Interviewer: What surface does this 68-residue minibinder cover on its target, a globin domain-containing protein from Rhabditomorpha?

The target sequence is: MSDDENEENFTQKVIDETCRLSEKQRDIIRRTFANMEKDGVKNGLKIFVRLFSEYPRYKLIWPQFRAIPDSSLMNAIELRRHASVYLKGLGKIIESMRNEEELGKQLARIAQAHIKWNVQRNHVIHMIEPVLEVVKETNGYQLDEETRVAWSVLYQVIANLIEVFRNRALHDH

The starting binder is: KKKSDIKKEDASPRNKIILDKIDILDDILIDSYLKTPPLDIDSPKAKKGKKINNAAYALIEFLEEQLE

Folding the sequences together gives this model.
């Protein structure tokens, strides 16, 4: 299969995944994220503290966090910085949802980095519940089904695109 | 106050310039974190990334203090 045919097939896969997010779902995500972003450092920290509570093995991925007791994680400057950057990156994806070309670029940037980290699809899927708990906390302690589905689809799109980029990289060399 | 407390569309011309610079530094931080695998923390690349990050954080903090 030629490089041109592979590139068009890859581009179509990216488009197909991003189109799984309906305009209504994109609006729900933008509105609920806006409340989370009001204190992005604190809320980003809560996501990672919840992730490490549910999946303690993920704390081991970052050697600089391994020795920090869970009771001290909220005060750890390096985790605060990492969590802040995570929320800023998520914000860039959400901001780009109004422009399909820009959305594709932001998702490609994220997915390509995860290949370098040897991160698997399930690692992204495991972020869904921690994120949803913080969405709930920042939106009146209520989480209706449409909001849960919208955020879940966003993370499934990200996870699927990581695998699309990974498969392309393996077949290219 | 903080960047998150100021809408860019309502910001003064001076604040818009500062917020634009912070946005650039945020993108630099995002790119730096994405390019630095967590498990490779002791490599020369990871150490360079940490220096870049620290410089960006210091400059963001300074710029946030300049917002009116």

Designer: It covers a mostly helical face where lysines and arginines lie among nonpolar and aromatic side chains. The binder meets it with two helices and the loop between them. Every structure and binding outcome discussed here comes from computational prediction, with nothing measured. Each mutant is compared with the parent sequence, meaning the best design up to that point.

Interviewer: What happens on changing the binder's tyrosine 57 to phenylalanine, in the second helix?

Designer: Predicted binding is greatly improved, and this becomes the parent sequence. Either ring rests against the target's Arg81, but with the hydroxyl gone, binder Tyr33 also reaches Arg81 and binder Leu29 meets target Lys88. The plainer ring may let both helices settle more closely.

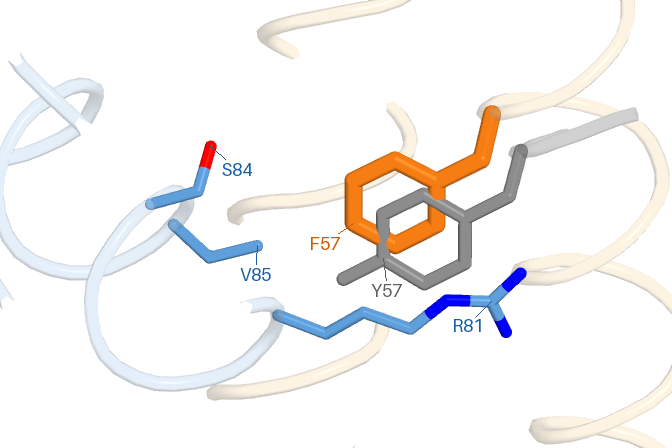
Tyrosine 57 to phenylalanine, with the old side chain gray, the new one orange, and target Arg81, Ser84 and Val85 blue. These views use one predicted model apiece and draw its polar contacts as dashes; the text goes by what most predictions agree on, which may be fewer bonds.

Interviewer: And tyrosine 33 to phenylalanine, in the first helix?

Designer: That is predicted to impair binding. The ring keeps the target's His82 and Val85 but trades Arg81 for Trp117, while binder Asp27 and Ile30 lose contacts with target Arg109. Here the hydroxyl may help position the ring.

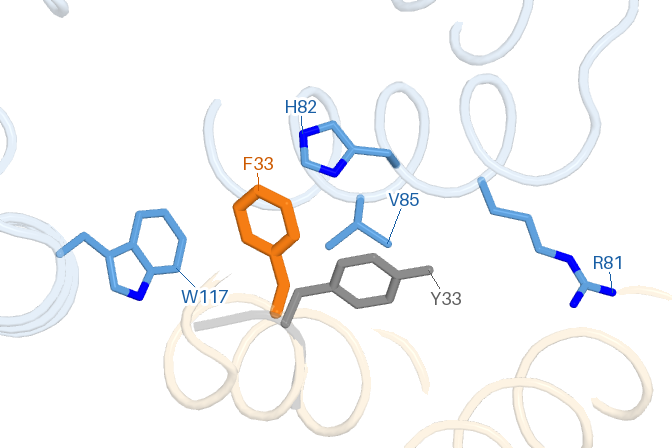
Tyrosine 33 to phenylalanine, beside target Arg81, His82, Val85 and Trp117.

Interviewer: What about aspartate 27 to alanine, on the same helix?

Designer: Predicted binding is essentially unchanged, and the parent sequence stays. Alanine gives up salt bridges to the target's Lys92 and Arg109, and binder Asp31 loses its bridge too. The contacts don't explain why this costs so little, though exposed ion pairs often contribute only modestly.

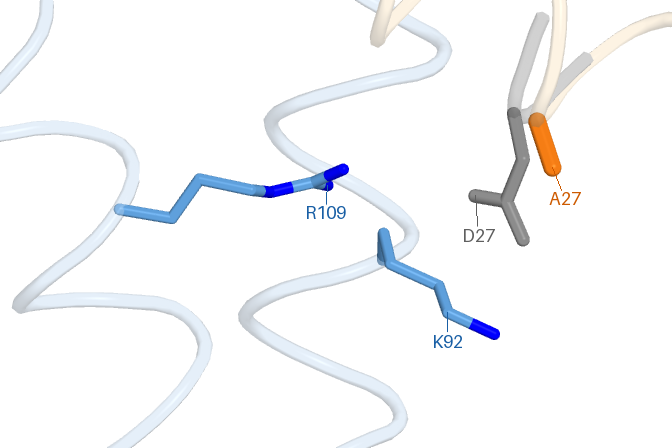
Aspartate 27 to alanine, with target Lys92 and Arg109.

Interviewer: Suppose aspartate 26 to glutamine comes with tyrosine 33 to tryptophan?

Designer: Predicted binding is sharply reduced. In the parent sequence, Asp26 pairs with target Lys88, and Tyr33 lies against target Arg81, His82 and Val85. The mutant cannot be placed reliably, and this pair alone cannot separate the lost charge from the larger ring.

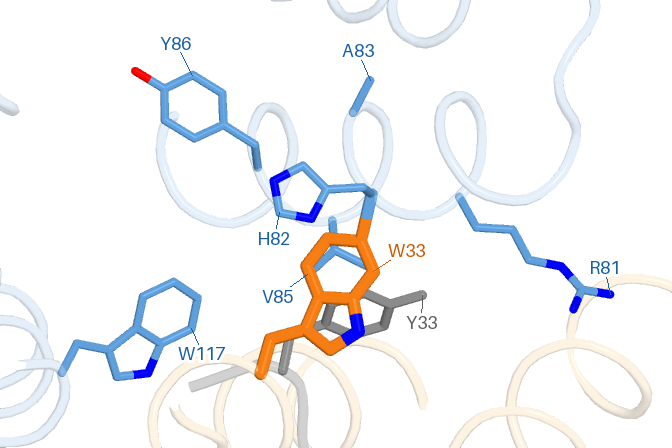
Tyrosine 33 to tryptophan, near target Arg81, His82, Val85, Tyr86 and Trp117.

Interviewer: How does tyrosine 33 to glycine fare?

Designer: It is predicted to impair binding severely, leaving no dependable arrangement of the complex. Glycine removes the ring that covers the target's His82 and Val85, and its flexibility may also weaken the helix.

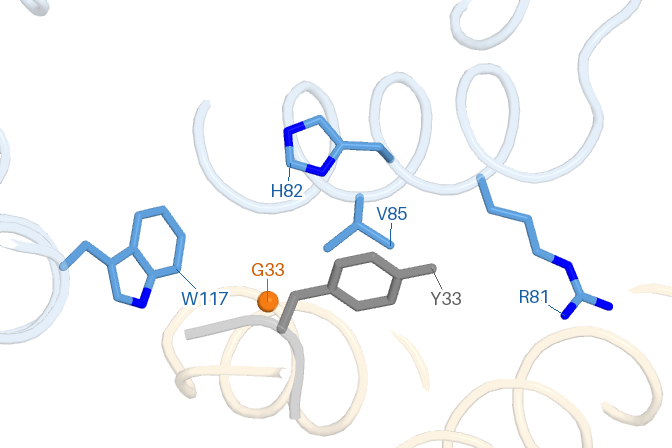
Tyrosine 33 to glycine, overlaid on the parent sequence's pose, with target Arg81, His82, Val85 and Trp117.

Interviewer: What of leucine 29 to tyrosine in the first helix, plus leucine 39 to phenylalanine in the loop?

Designer: Predicted binding is reduced. Tyr29 keeps the contact with target Lys88, adds Val85 and hydrogen-bonds to the Arg81 backbone. Phe39 keeps target Pro63 and adds Trp62 and Trp117. However, salt bridges from binder Asp27 to target Lys92 and binder Asp31 to target Arg109 disappear. The larger rings may shift the overall fit, so added contacts need not help.

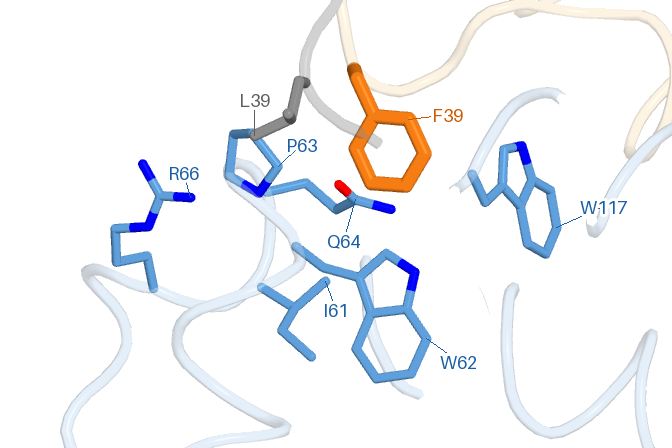
Leucine 39 to phenylalanine, near target Trp62, Pro63 and Trp117.

Interviewer: And tyrosine 33 to arginine?

Designer: Predicted binding is greatly reduced, and the binder's placement becomes uncertain. A flexible, positive side chain is probably a poor substitute for a ring lying against the target's Val85 and beside its positive Arg81.

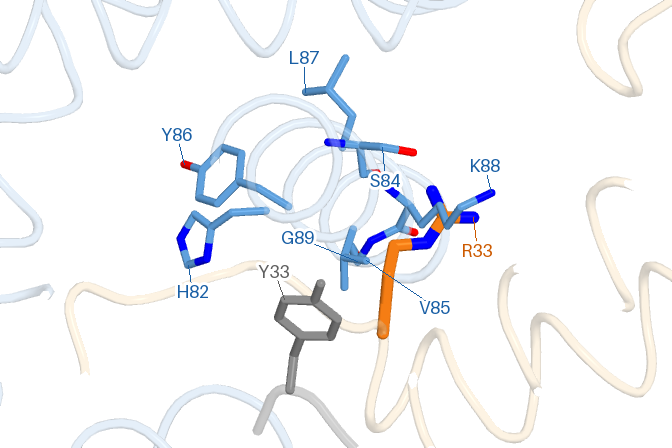
Tyrosine 33 to arginine, overlaid on the parent sequence's pose, near target His82, Val85, Tyr86 and Lys88.

Interviewer: What does phenylalanine 57 to valine do?

Designer: This mutation is predicted to impair binding badly, with no trustworthy model of the complex. Valine is nonpolar too, but it is short and branched, and presumably cannot replace the broad face that phenylalanine offers target Arg81.

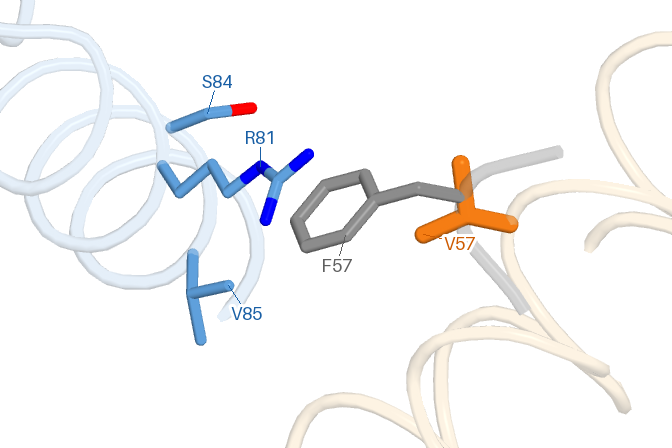
Phenylalanine 57 to valine, with target Arg81, Ser84 and Val85.

Interviewer: How about isoleucine 41 to glutamine together with lysine 50 to arginine?

Designer: Predicted binding is about the same, so neither is kept. In the loop, Gln41 retains the contact with target Gln64, adds a hydrogen bond to it and touches Pro63, while binder Leu39 and Tyr33 each lose a partner. In the second helix, position 50 only grazes target Glu78 with either side chain. These positions appear tolerant, unless gains and losses cancel.

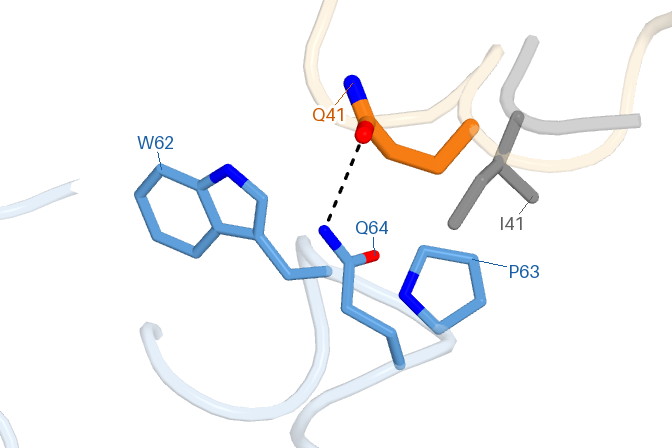
Isoleucine 41 to glutamine, beside target Trp62, Pro63 and Gln64.

Interviewer: What follows from tyrosine 33 to leucine?

Designer: A large reduction in predicted binding. Leucine still touches the target's His82 and Val85, exchanging Arg81 for Tyr86. Meanwhile binder Asp27 lets go of target Arg109, and binder Leu29 moves from target Lys88 to Val85. Nonpolar bulk alone seems insufficient here.

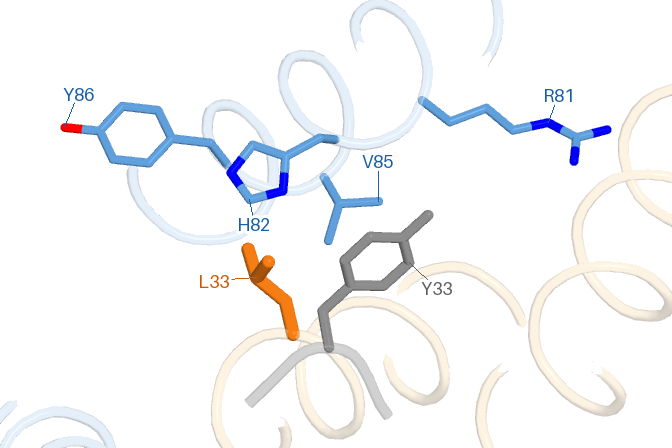
Tyrosine 33 to leucine, with target Arg81, His82, Val85 and Tyr86.

Interviewer: And next door, leucine 34 to glutamine?

Designer: Predicted binding is strongly reduced, and no reliable pose emerges. In the parent sequence, Leu34 nestles among the target's Arg109, Ile110, Ala113 and Trp117. A polar amide in that largely nonpolar patch would probably shed water without finding good replacement hydrogen bonds.

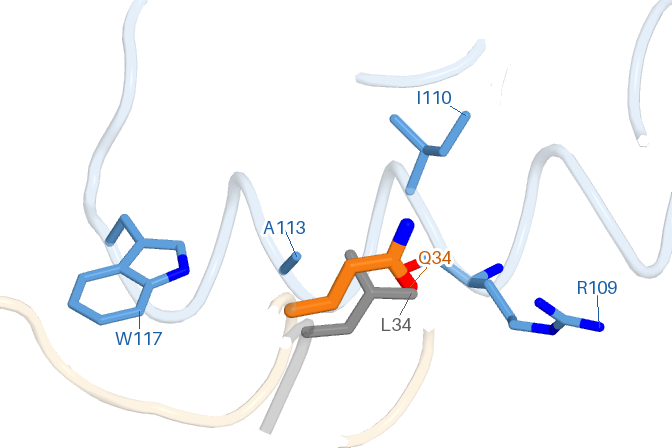
Leucine 34 to glutamine, among target Arg109, Ile110, Ala113 and Trp117.

Interviewer: What does tyrosine 33 to tryptophan do by itself?

Designer: It is predicted to impair binding. The ring hydrogen-bonds to target His82 and touches Val85, Tyr86 and Trp117, but leaves Arg81, and binder Asp27 and Ile30 lose their hold on target Arg109. Its bulk may displace the helix. The setback is milder than when paired with aspartate 26 to glutamine, suggesting that binder Asp26 matters, at least in that setting.

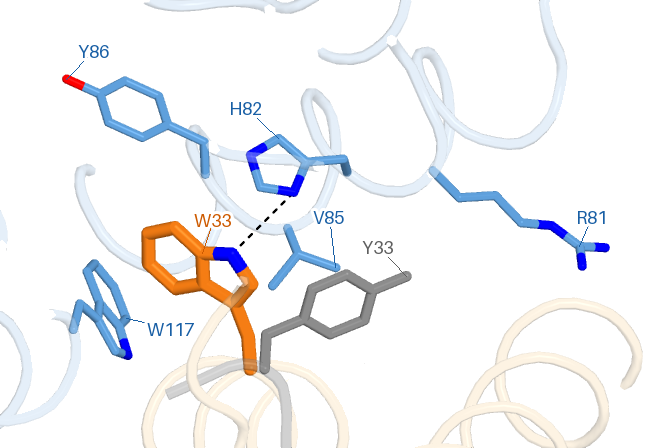
Tyrosine 33 to tryptophan, with target Arg81, His82, Val85, Tyr86 and Trp117.

Interviewer: What about aspartate 27 to glutamine with phenylalanine 57 to lysine?

Designer: Together they greatly reduce predicted binding, leaving the docking unresolved. The first removes the charge that pairs with target Lys92 and Arg109, and the second replaces the ring beside target Arg81 with a positive charge. Since position 27 tolerates alanine, the lysine is the likelier cause, although it is not isolated.

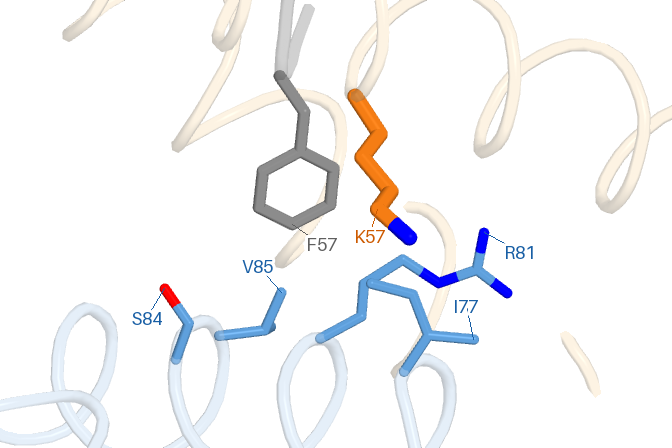
Phenylalanine 57 to lysine, near target Ile77, Arg81, Ser84 and Val85.

Interviewer: And tyrosine 33 to glutamine?

Designer: Predicted binding is reduced. Glutamine stays against the target's His82 and Val85 and hydrogen-bonds to the histidine's side chain and backbone, but loses Arg81. Those polar contacts may explain why it fares better than leucine while falling short of tyrosine.

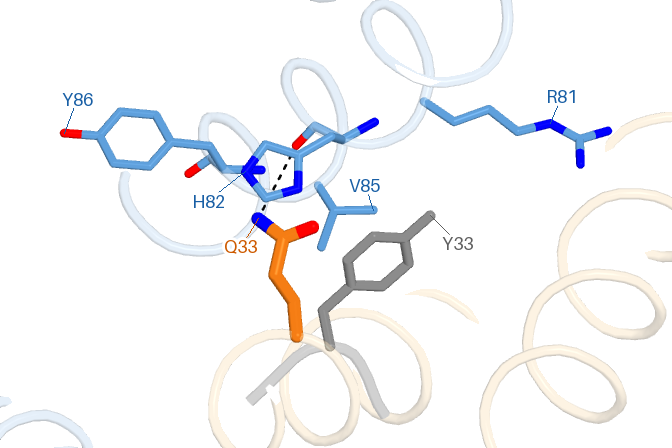
Tyrosine 33 to glutamine, beside target Arg81, His82, Val85 and Tyr86.

Interviewer: How do proline 38 to phenylalanine and asparagine 54 to aspartate fare together?

Designer: They are predicted to improve binding, and both enter the parent sequence. In the loop, Phe38 keeps proline's contacts with target Ile61, Trp62 and Trp117 and extends to Val119. In the second helix, Asp54 turns a hydrogen bond with target Arg81 into a salt bridge. Binder Leu39 also shifts from target Pro63 to Trp117. The gain could come from wider nonpolar contact, charge pairing or both.

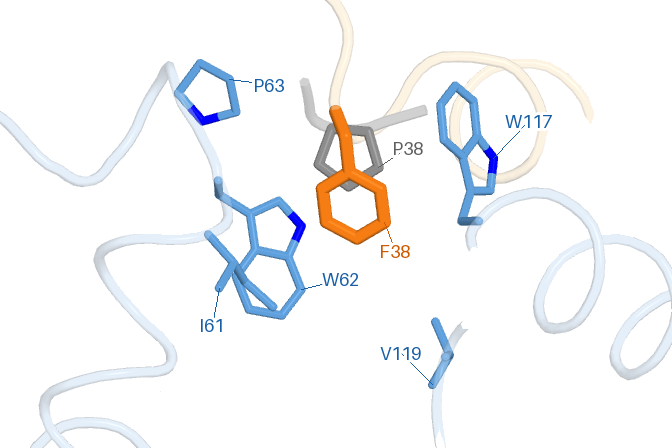
Proline 38 to phenylalanine, with target Ile61, Trp62, Pro63, Trp117 and Val119.

Interviewer: What happens with leucine 39 to aspartate?

Designer: Predicted binding is improved, and the mutation is carried forward. The side chain moves from target Trp117 to Pro63. Elsewhere, binder Lys2 forms a salt bridge with the target's own Asp39, and binder Asp23 gains a backbone hydrogen bond with target Lys92, though it also nears the like-charged Glu95. Binder Ile30 and Tyr33 lose some packing. An acid may suit this positively charged face, but the local contacts offer no clear explanation.

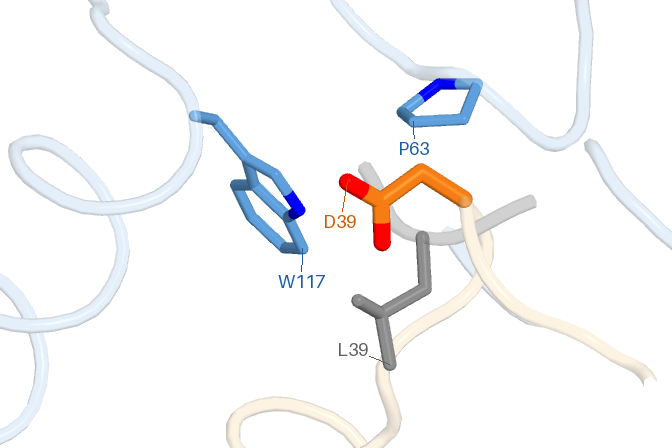
Leucine 39 to aspartate, beside target Pro63 and Trp117.

Interviewer: Which design ranks highest overall?

Designer: The one combining tyrosine 57 to phenylalanine, proline 38 to phenylalanine, asparagine 54 to aspartate and leucine 39 to aspartate. Its predicted binding is greatly improved over the start, and its interface is modelled with confidence.

Its sequence is: KKKSDIKKEDASPRNKIILDKIDILDDILIDSYLKTPFDDIDSPKAKKGKKINDAAFALIEFLEEQLE

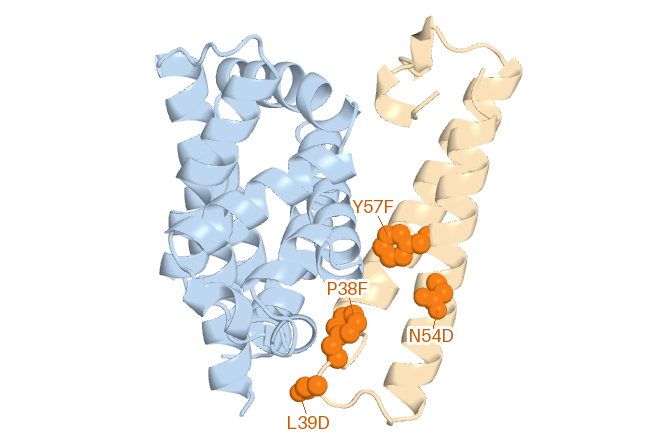
The whole final complex, with the target pale blue, the binder pale orange and the side chains that differ from the start as orange spheres.

Interviewer: So what does this target want from a binder?

Designer: The predictions favor an interface built on binder positions 33, 34 and 57. Tyrosine beats every replacement tried at 33. In the final model, it lies against target His82, Val85 and Trp117 and hydrogen-bonds to Gln64 and His82. Position 34 favors nonpolar leucine against target Ala113 and Trp117, and position 57 favors phenylalanine against target Arg81.

Around these, binder acids meet target bases: Asp26 with Lys88, Asp31 with Arg109 and Asp54 with Arg81, although the bridges from binder Asp27 seem dispensable. In the loop, the predictions favor aspartate over leucine at 39. Binder Phe38 is supported only together with Asp54, and its partner in the final model is target Gln64, so its seating is less certain.

The predictions argue against removing or enlarging the ring at 33, putting a polar amide at 34, or placing a small, hydroxyl-bearing or, probably, positive side chain at 57. They also disfavor adding rings at 29 and 39 together, despite the extra contacts those make.